Scientist: The target is an Smr domain-containing protein from Acholeplasma, possibly just one domain of it: MIRVIDVHDMDLFESTKLIRSLIEEKSKGILVIIHGYGSTSNQFKKLTEIRNIGRSRVKKGQLVISISGPELNDPLHRIKFTSDELSKLNSYIVNSGVTIMKK

The starting design is a 75-residue minibinder: MLLDFVGRRISPADMELGKRDFANEYLKLRRRKAKHPPGSPEARRISRAQRRLGRHYLRVDSRYLAQQAAEAAAQ

The two are predicted to dock like this:
């Protein structure tokens, strides 16, 4: 199951709180986080923190992988997903304002 | 062993085997690279082999996804 969560209009605290809660849910699947690329200080902080959360939760074993949209084009990342998942995720490869997390 | 499907349909089972073969070969190369200093000629040669392996895998992956899309459309 793939869930698309758009947080680009949420502030830093609200967006990170939501993302942490979604990762902690027991259900398996993929979270596609739309947060924006951000050339402003506020957008950059949100992108940076979401990526940090992803890396931390992979290290803790709560996520299989956490990558940006463009990083899905790396074959070592692609093998972590089923072919059905990849067909649905490929369109995000052009989007640096997206983080893909697999539980 | 990597997938080589010249002009024929790739079954889902063959694709899963190809993923496992790719992962096994990639990890073997990573372990071998770790025995050499970073940036050494030996490490650079192994990195090039990993990139060739990855490019081949991506070509097969792209063909498989196109095949699956075409079959779904023809149902």
């Amino acid at each position: 199951m793939i869930r698309v969560i758009d947080v680009h209009d949420m502030d830093l605290f609200e967006s990170t709180k939501l993302i942490r809660s979604l990762i902690e849910e027991k259900s398996k699947g993929i979270l596609v986080i739309i947060h924006g690329y951000g050339s402003t200080s506020n957008q950059f902080k949100k992108l940076t923190e979401i990526r940090n959360i992803g890396r931390s939760r992979v290290k803790k074993g709560q996520l299989v992988i956490s990558i940006s949209g463009p990083e899905l084009n790396d074959p070592l990342h692609r093998i972590k997903f089923t072919s059905d998942e990849l067909s649905k995720l490929n369109s995000y490869i052009v989007n640096s304002g997206v983080t893909i997390m697999k539980k | 062993m990597l997938l080589d499907f010249v002009g024929r349909r790739i079954s889902p089972a063959d694709m899963e085997l190809g993923k496992r073969d790719f992962a096994n070969e990639y990890l073997k190369l990573r372990r071998r690279k770790a025995k050499h200093p970073p940036g050494s000629p030996e490490a650079r040669r192994i990195s090039r082999a990993q990139r060739r392996l990855g490019r081949h895998y991506l070509r097969v992956d792209s063909r498989y996804l196109a095949q699956q899309a075409a079959e779904a459309a023809a149902q």

How does it sit on the target?

Colleague: Every structure and binding outcome here is computed, not measured. Two binder helices meet a mostly helical patch. From helix 1, F22 rests against target P75, L76 and I79, Y26 touches target L76, and K19 hydrogen-bonds to the backbone of target F81. From helix 2, Y57 meets target I79, L58 meets target P75, and Y64 and L65 lie against target S83. Binder D61 forms a salt bridge with target R78.

Scientist: That is our working design, then. How should the binder mutation F22L rank against it?

Colleague: Below it, by prediction. The phenylalanine ring spans target P75, L76 and I79, and with leucine the binder has no reliable placement. Leucine is hydrophobic too, but probably covers too little of that patch.

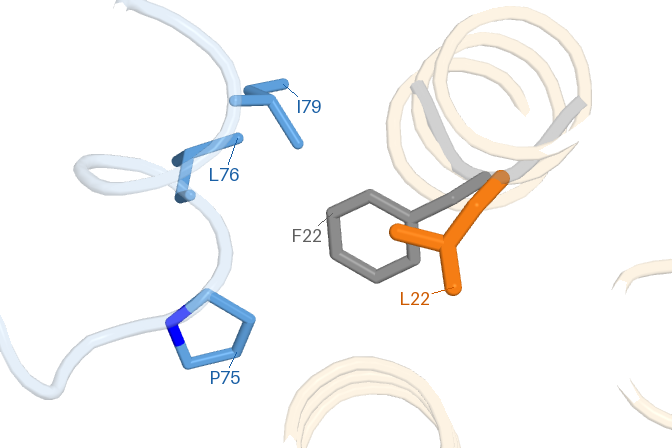
F22L laid onto the earlier pose, with the old side chain gray, the new one orange, and target P75, L76 and I79 blue. Each close-up shows one of several predicted models, with close polar atoms joined by dashes; the text counts only contacts that most of the models share.

Scientist: Which better describes L58I+L65I, a stronger binder or a weaker one?

Colleague: A weaker one, as modelled. The leucines touch target P75 and S83, respectively, and this candidate's pose is uncertain. Isoleucine branches close to the backbone and may suit the helix less, though neither mutation can be blamed alone.

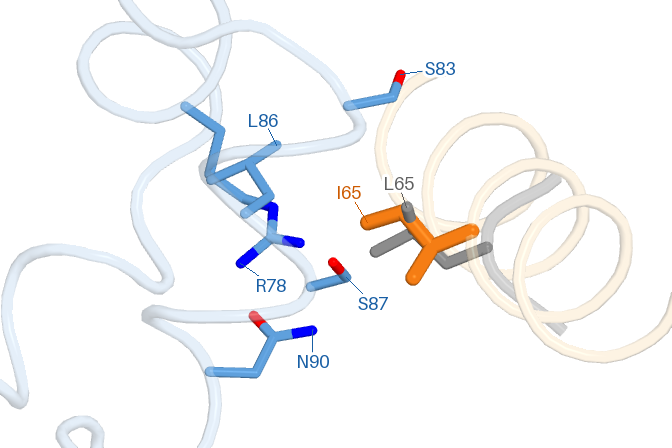
L65I with target R78, S83, L86, S87 and N90.

Scientist: What is your best estimate for Y57I: does it strengthen, weaken or preserve binding?

Colleague: It weakens it, by this estimate. Tyrosine lies against target I79, and no dependable arrangement emerges with isoleucine, which may lack the ring's reach.

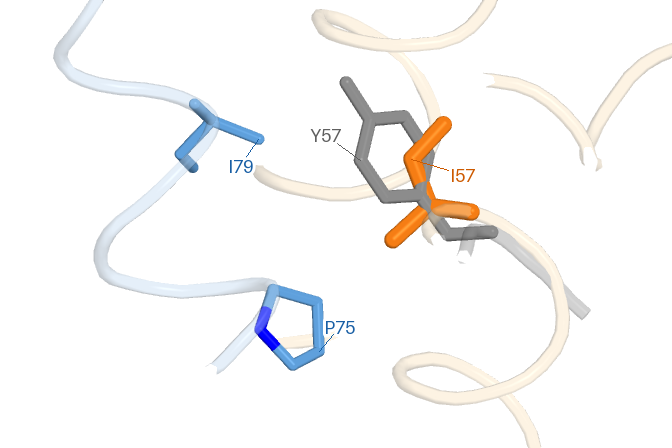
Y57I laid onto the earlier pose, with target P75 and I79.

Scientist: Tell me if L58F compromises binding.

Colleague: Yes, predicted binding drops. Leucine sits against target P75, while the phenylalanine candidate cannot be placed with confidence. The ring may be too bulky there.

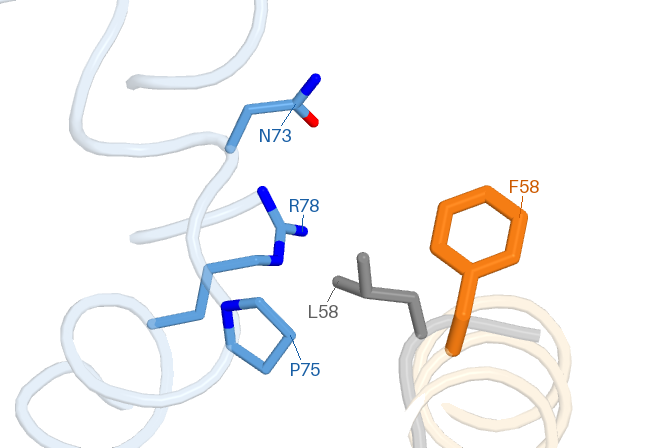
L58F with target N73, P75 and R78.

Scientist: Is Y64G a stronger or weaker binder than the working design?

Colleague: Weaker, in the prediction. Glycine removes the side chain that touches target S83, and the pose becomes doubtful. Its flexibility could also loosen helix 2.

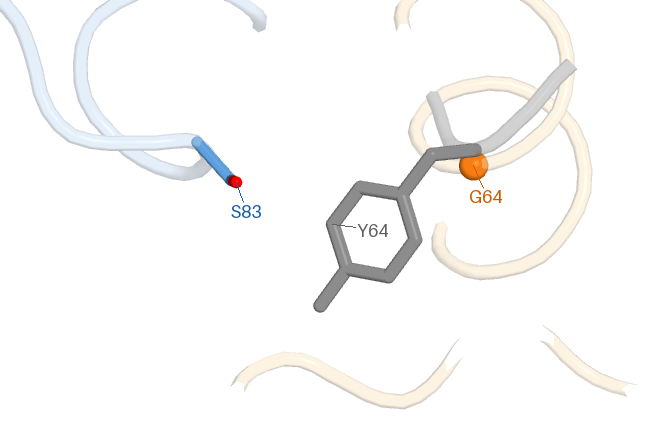
Y64G with target S83.

Scientist: Where should L17Q rank against the working design?

Colleague: Far above it in predicted binding, so it becomes the working design. Neither residue at this helix 1 position makes steady contact with the target, so direct contacts don't explain the gain. A polar side chain may simply suit that part of the binder better.

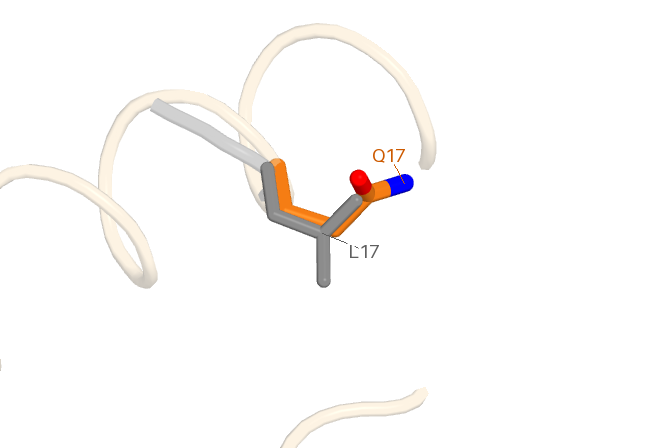
L17Q, with no target residue close enough to be drawn.

Scientist: With Q17 in place, is D61N better described as stronger or weaker?

Colleague: Much weaker, as computed. Aspartate pairs with target R78, and with asparagine there is no trustworthy pose. The two are similar in size, which points to the negative charge as the important feature.

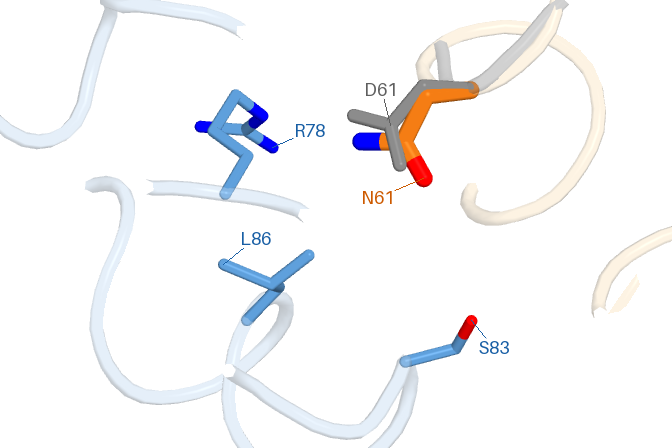
D61N laid onto the earlier pose, with target R78, S83 and L86.

Scientist: Would you estimate that L58V strengthens, weakens or preserves binding?

Colleague: Weakens it greatly, by this estimate. The binder's placement becomes unclear. Valine is shorter than leucine and less favorable in a helix, so it may fail to reach target P75 or to support helix 2.

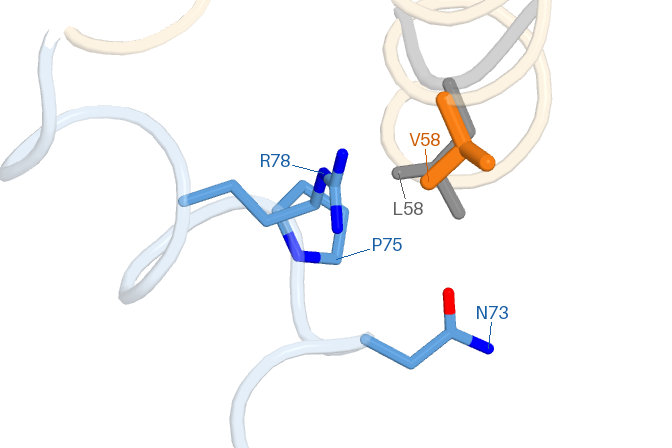
L58V laid onto the earlier pose, with target N73, P75 and R78.

Scientist: Does Y57F+D61F compromise binding?

Colleague: Yes, severely, according to the prediction. In the working design, Y57 touches target P75 as well as I79, and D61 pairs with target R78. This candidate gives up both a hydroxyl and a charge, and its pose is unresolved. Given D61N, the lost charge could be enough, so we can't judge Y57F alone.

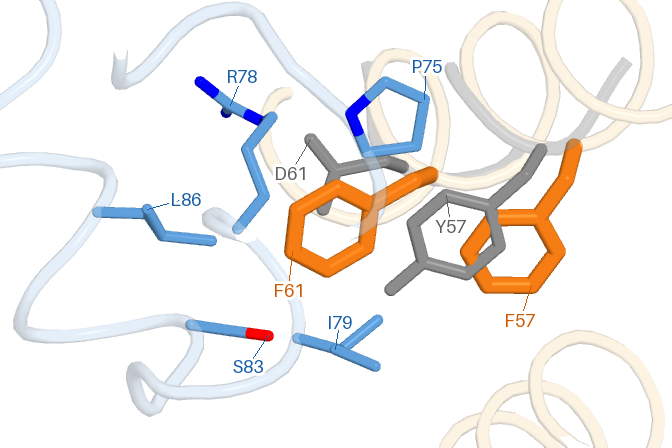
Y57F+D61F laid onto the earlier pose, with target P75, R78, I79, S83 and L86.

Scientist: Is L65W stronger or weaker than the working design?

Colleague: Neither; it is predicted to be about on par. Leucine touches target S83 and L86 in the working design, and tryptophan adds target S87. Binder E16 also gains a hydrogen bond to target S83, but binder K19 loses its bond to target F81, and binder Y64 loses contact with target S83. The gains and losses may cancel, and L65 stays.

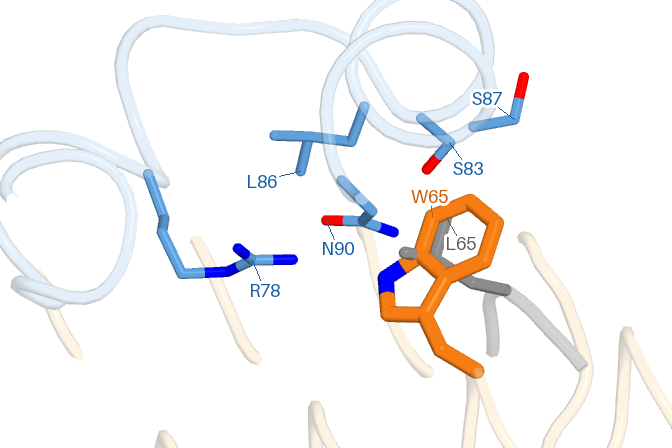
L65W with target R78, S83, L86, S87 and N90.

Scientist: How should F22V be ranked?

Colleague: Far below the working design, as modelled. No convincing pose replaces the ring's contacts with target P75, L76 and I79. As with leucine, a smaller aliphatic side chain seems a poor substitute for a broad aromatic face.

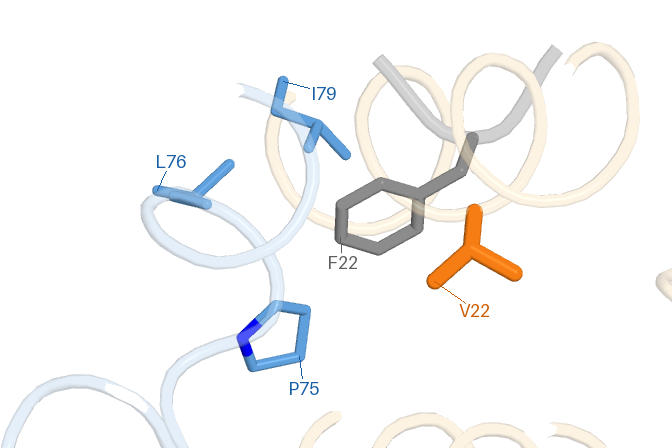
F22V with target P75, L76 and I79.

Scientist: Which describes D61E, a stronger binder or a weaker one?

Colleague: A stronger one, by prediction, and it joins L17Q in the working design. Glutamate keeps the salt bridge and also lies against target R78, although binder L65 loses its contact with target L86. The extra methylene may let it meet more of the arginine while retaining the charge.

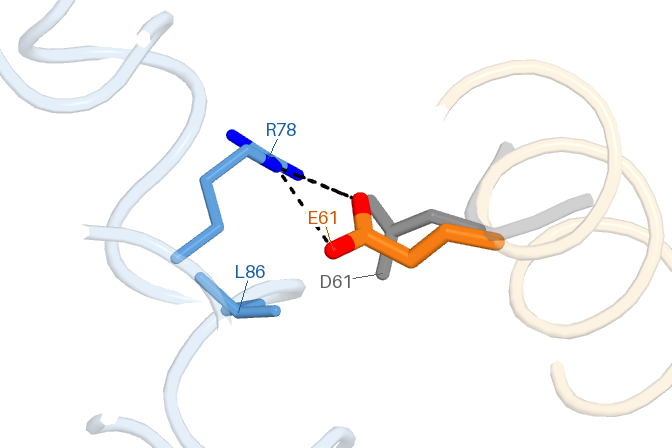
D61E with target R78 and L86.

Scientist: What is your estimate for L65Y: strengthened, weakened or preserved binding?

Colleague: Greatly weakened, by this estimate. Leucine touches target S83, while the tyrosine candidate has no secure placement. Bulk alone is a poor explanation, since tryptophan is tolerated, albeit alongside D61. The contacts leave the cause open.

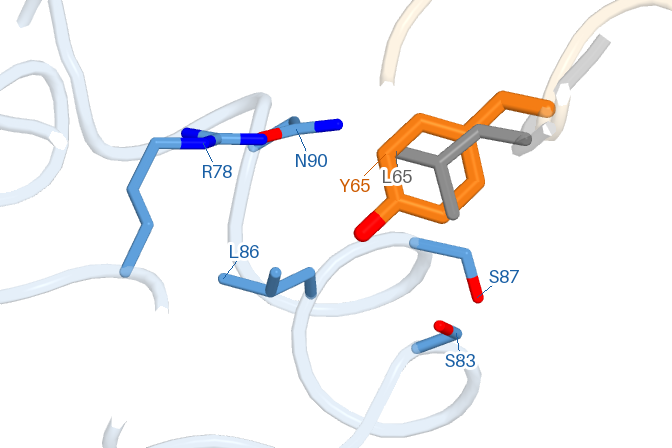
L65Y with target R78, S83, L86, S87 and N90.

Scientist: Tell me whether F22Y+E61Q compromises binding.

Colleague: Yes, the expected loss is large, and the pose is uncertain. Tyrosine adds a hydroxyl to the ring facing nonpolar target P75, L76 and I79, while glutamine removes the charge that pairs with target R78. Either or both could be responsible.

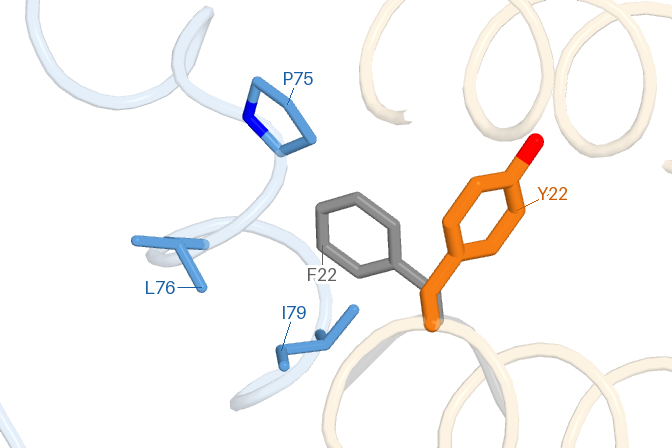
F22Y laid onto the earlier pose, with target P75, L76 and I79.

Scientist: Is L58H a stronger or weaker binder?

Colleague: Far weaker, as computed, with no well-defined position on the target. Histidine's polar ring is probably a poorer partner than leucine for the hydrocarbon ring of target P75.

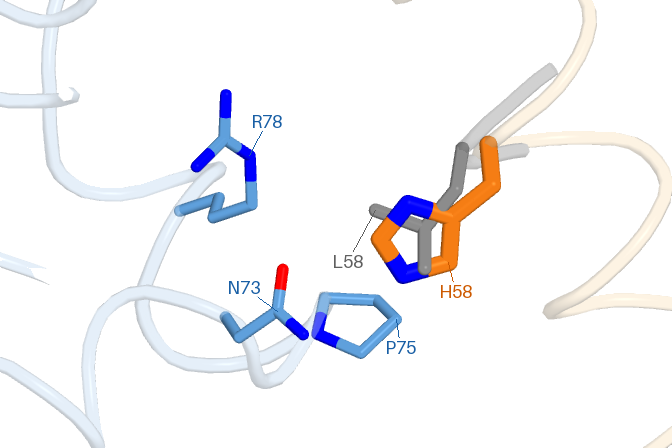
L58H with target N73, P75 and R78.

Scientist: How does M15F rank against the working design?

Colleague: Above it in predicted binding, so it is carried forward with L17Q and D61E. Neither side chain at this helix 1 position touches the target consistently. Elsewhere, binder E61 gains a contact with target L86, so the effect may be indirect, perhaps through how the helices sit.

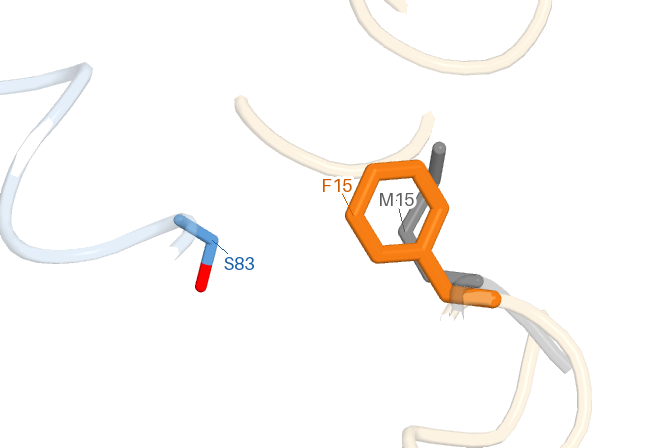
M15F with target S83.

Scientist: Is L3Q+E61D better described as stronger or weaker?

Colleague: Stronger, as modelled, and it becomes the working design. Binder position 3 is in a loop, with no lasting target contact before or after. Returning to aspartate keeps the salt bridge but gives up glutamate's packing against target R78 and L86. Those contacts don't explain the gain, and neither mutation is tested alone in this background.

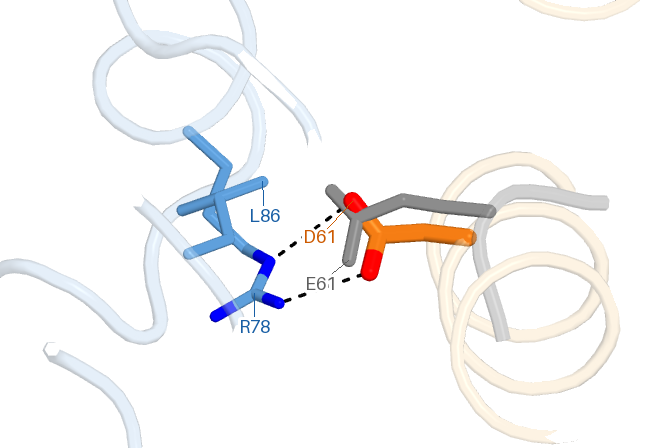
E61D with target R78 and L86.

Scientist: By your best estimate, does D61P strengthen, weaken or preserve binding?

Colleague: It is expected to weaken it sharply. Proline cannot form the salt bridge with target R78, and no reliable complex emerges. Lacking a backbone amide hydrogen, it may also disrupt helix 2.

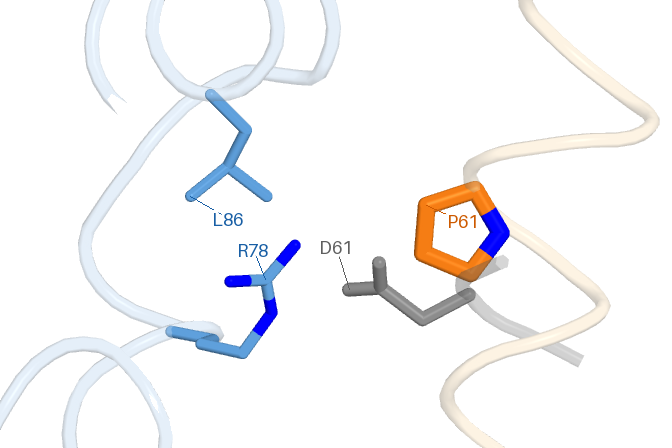
D61P with target R78 and L86.

Scientist: Tell me if L58F compromises binding in this working design.

Colleague: Yes, heavily, by prediction. Leucine's contact with target P75 again gives way to an uncertain pose. The changes elsewhere apparently do nothing to accommodate the larger ring.

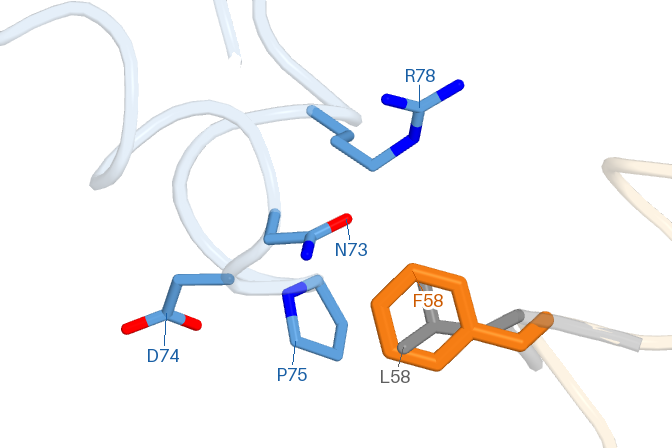
L58F with target N73, D74, P75 and R78.

Scientist: Which candidate ranks best overall?

Colleague: The one carrying L3Q+M15F+L17Q, predicted to bind far better than the start: MLQDFVGRRISPADFEQGKRDFANEYLKLRRRKAKHPPGSPEARRISRAQRRLGRHYLRVDSRYLAQQAAEAAAQ

Its interface is modelled with confidence. It keeps the starting contacts, and binder K19, Y57 and L65 additionally touch target I79, P75 and L86, respectively. None of the mutated residues makes steady contact itself.

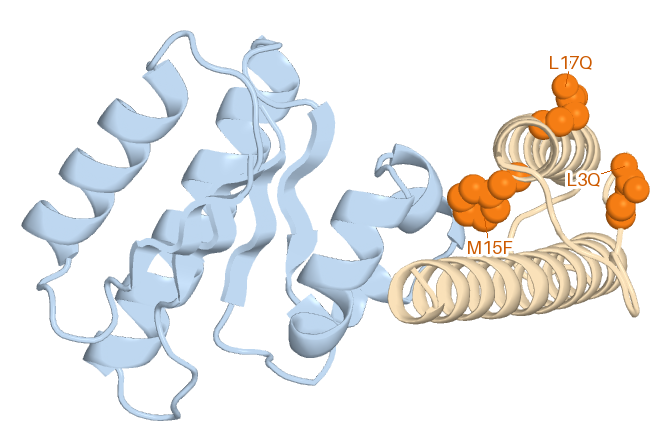
The whole final complex, with the target pale blue, the binder pale orange, and the side chains that differ from the start as orange spheres.

Scientist: So what does this target want from a binder?

Colleague: The predictions favor well-fitted hydrophobic cover for target P75, L76 and I79: phenylalanine at binder position 22, tyrosine at 57 and leucine at 58. They also favor a negative charge at binder position 61, either aspartate or glutamate, facing target R78. Binder Y64 and L65 cover target S83, with L65 reaching target L86, and tryptophan is tolerated at 65. Binder K19 and Y26 make contacts too, but no candidate varies them. Outside the steady contacts, the predictions favor binder Q17 and F15, with Q3 supported only together with the return to D61.

They argue against smaller aliphatic residues at binder position 22, isoleucine at 57, aromatic or beta-branched residues at 58, uncharged residues at 61, glycine at 64 and tyrosine at 65.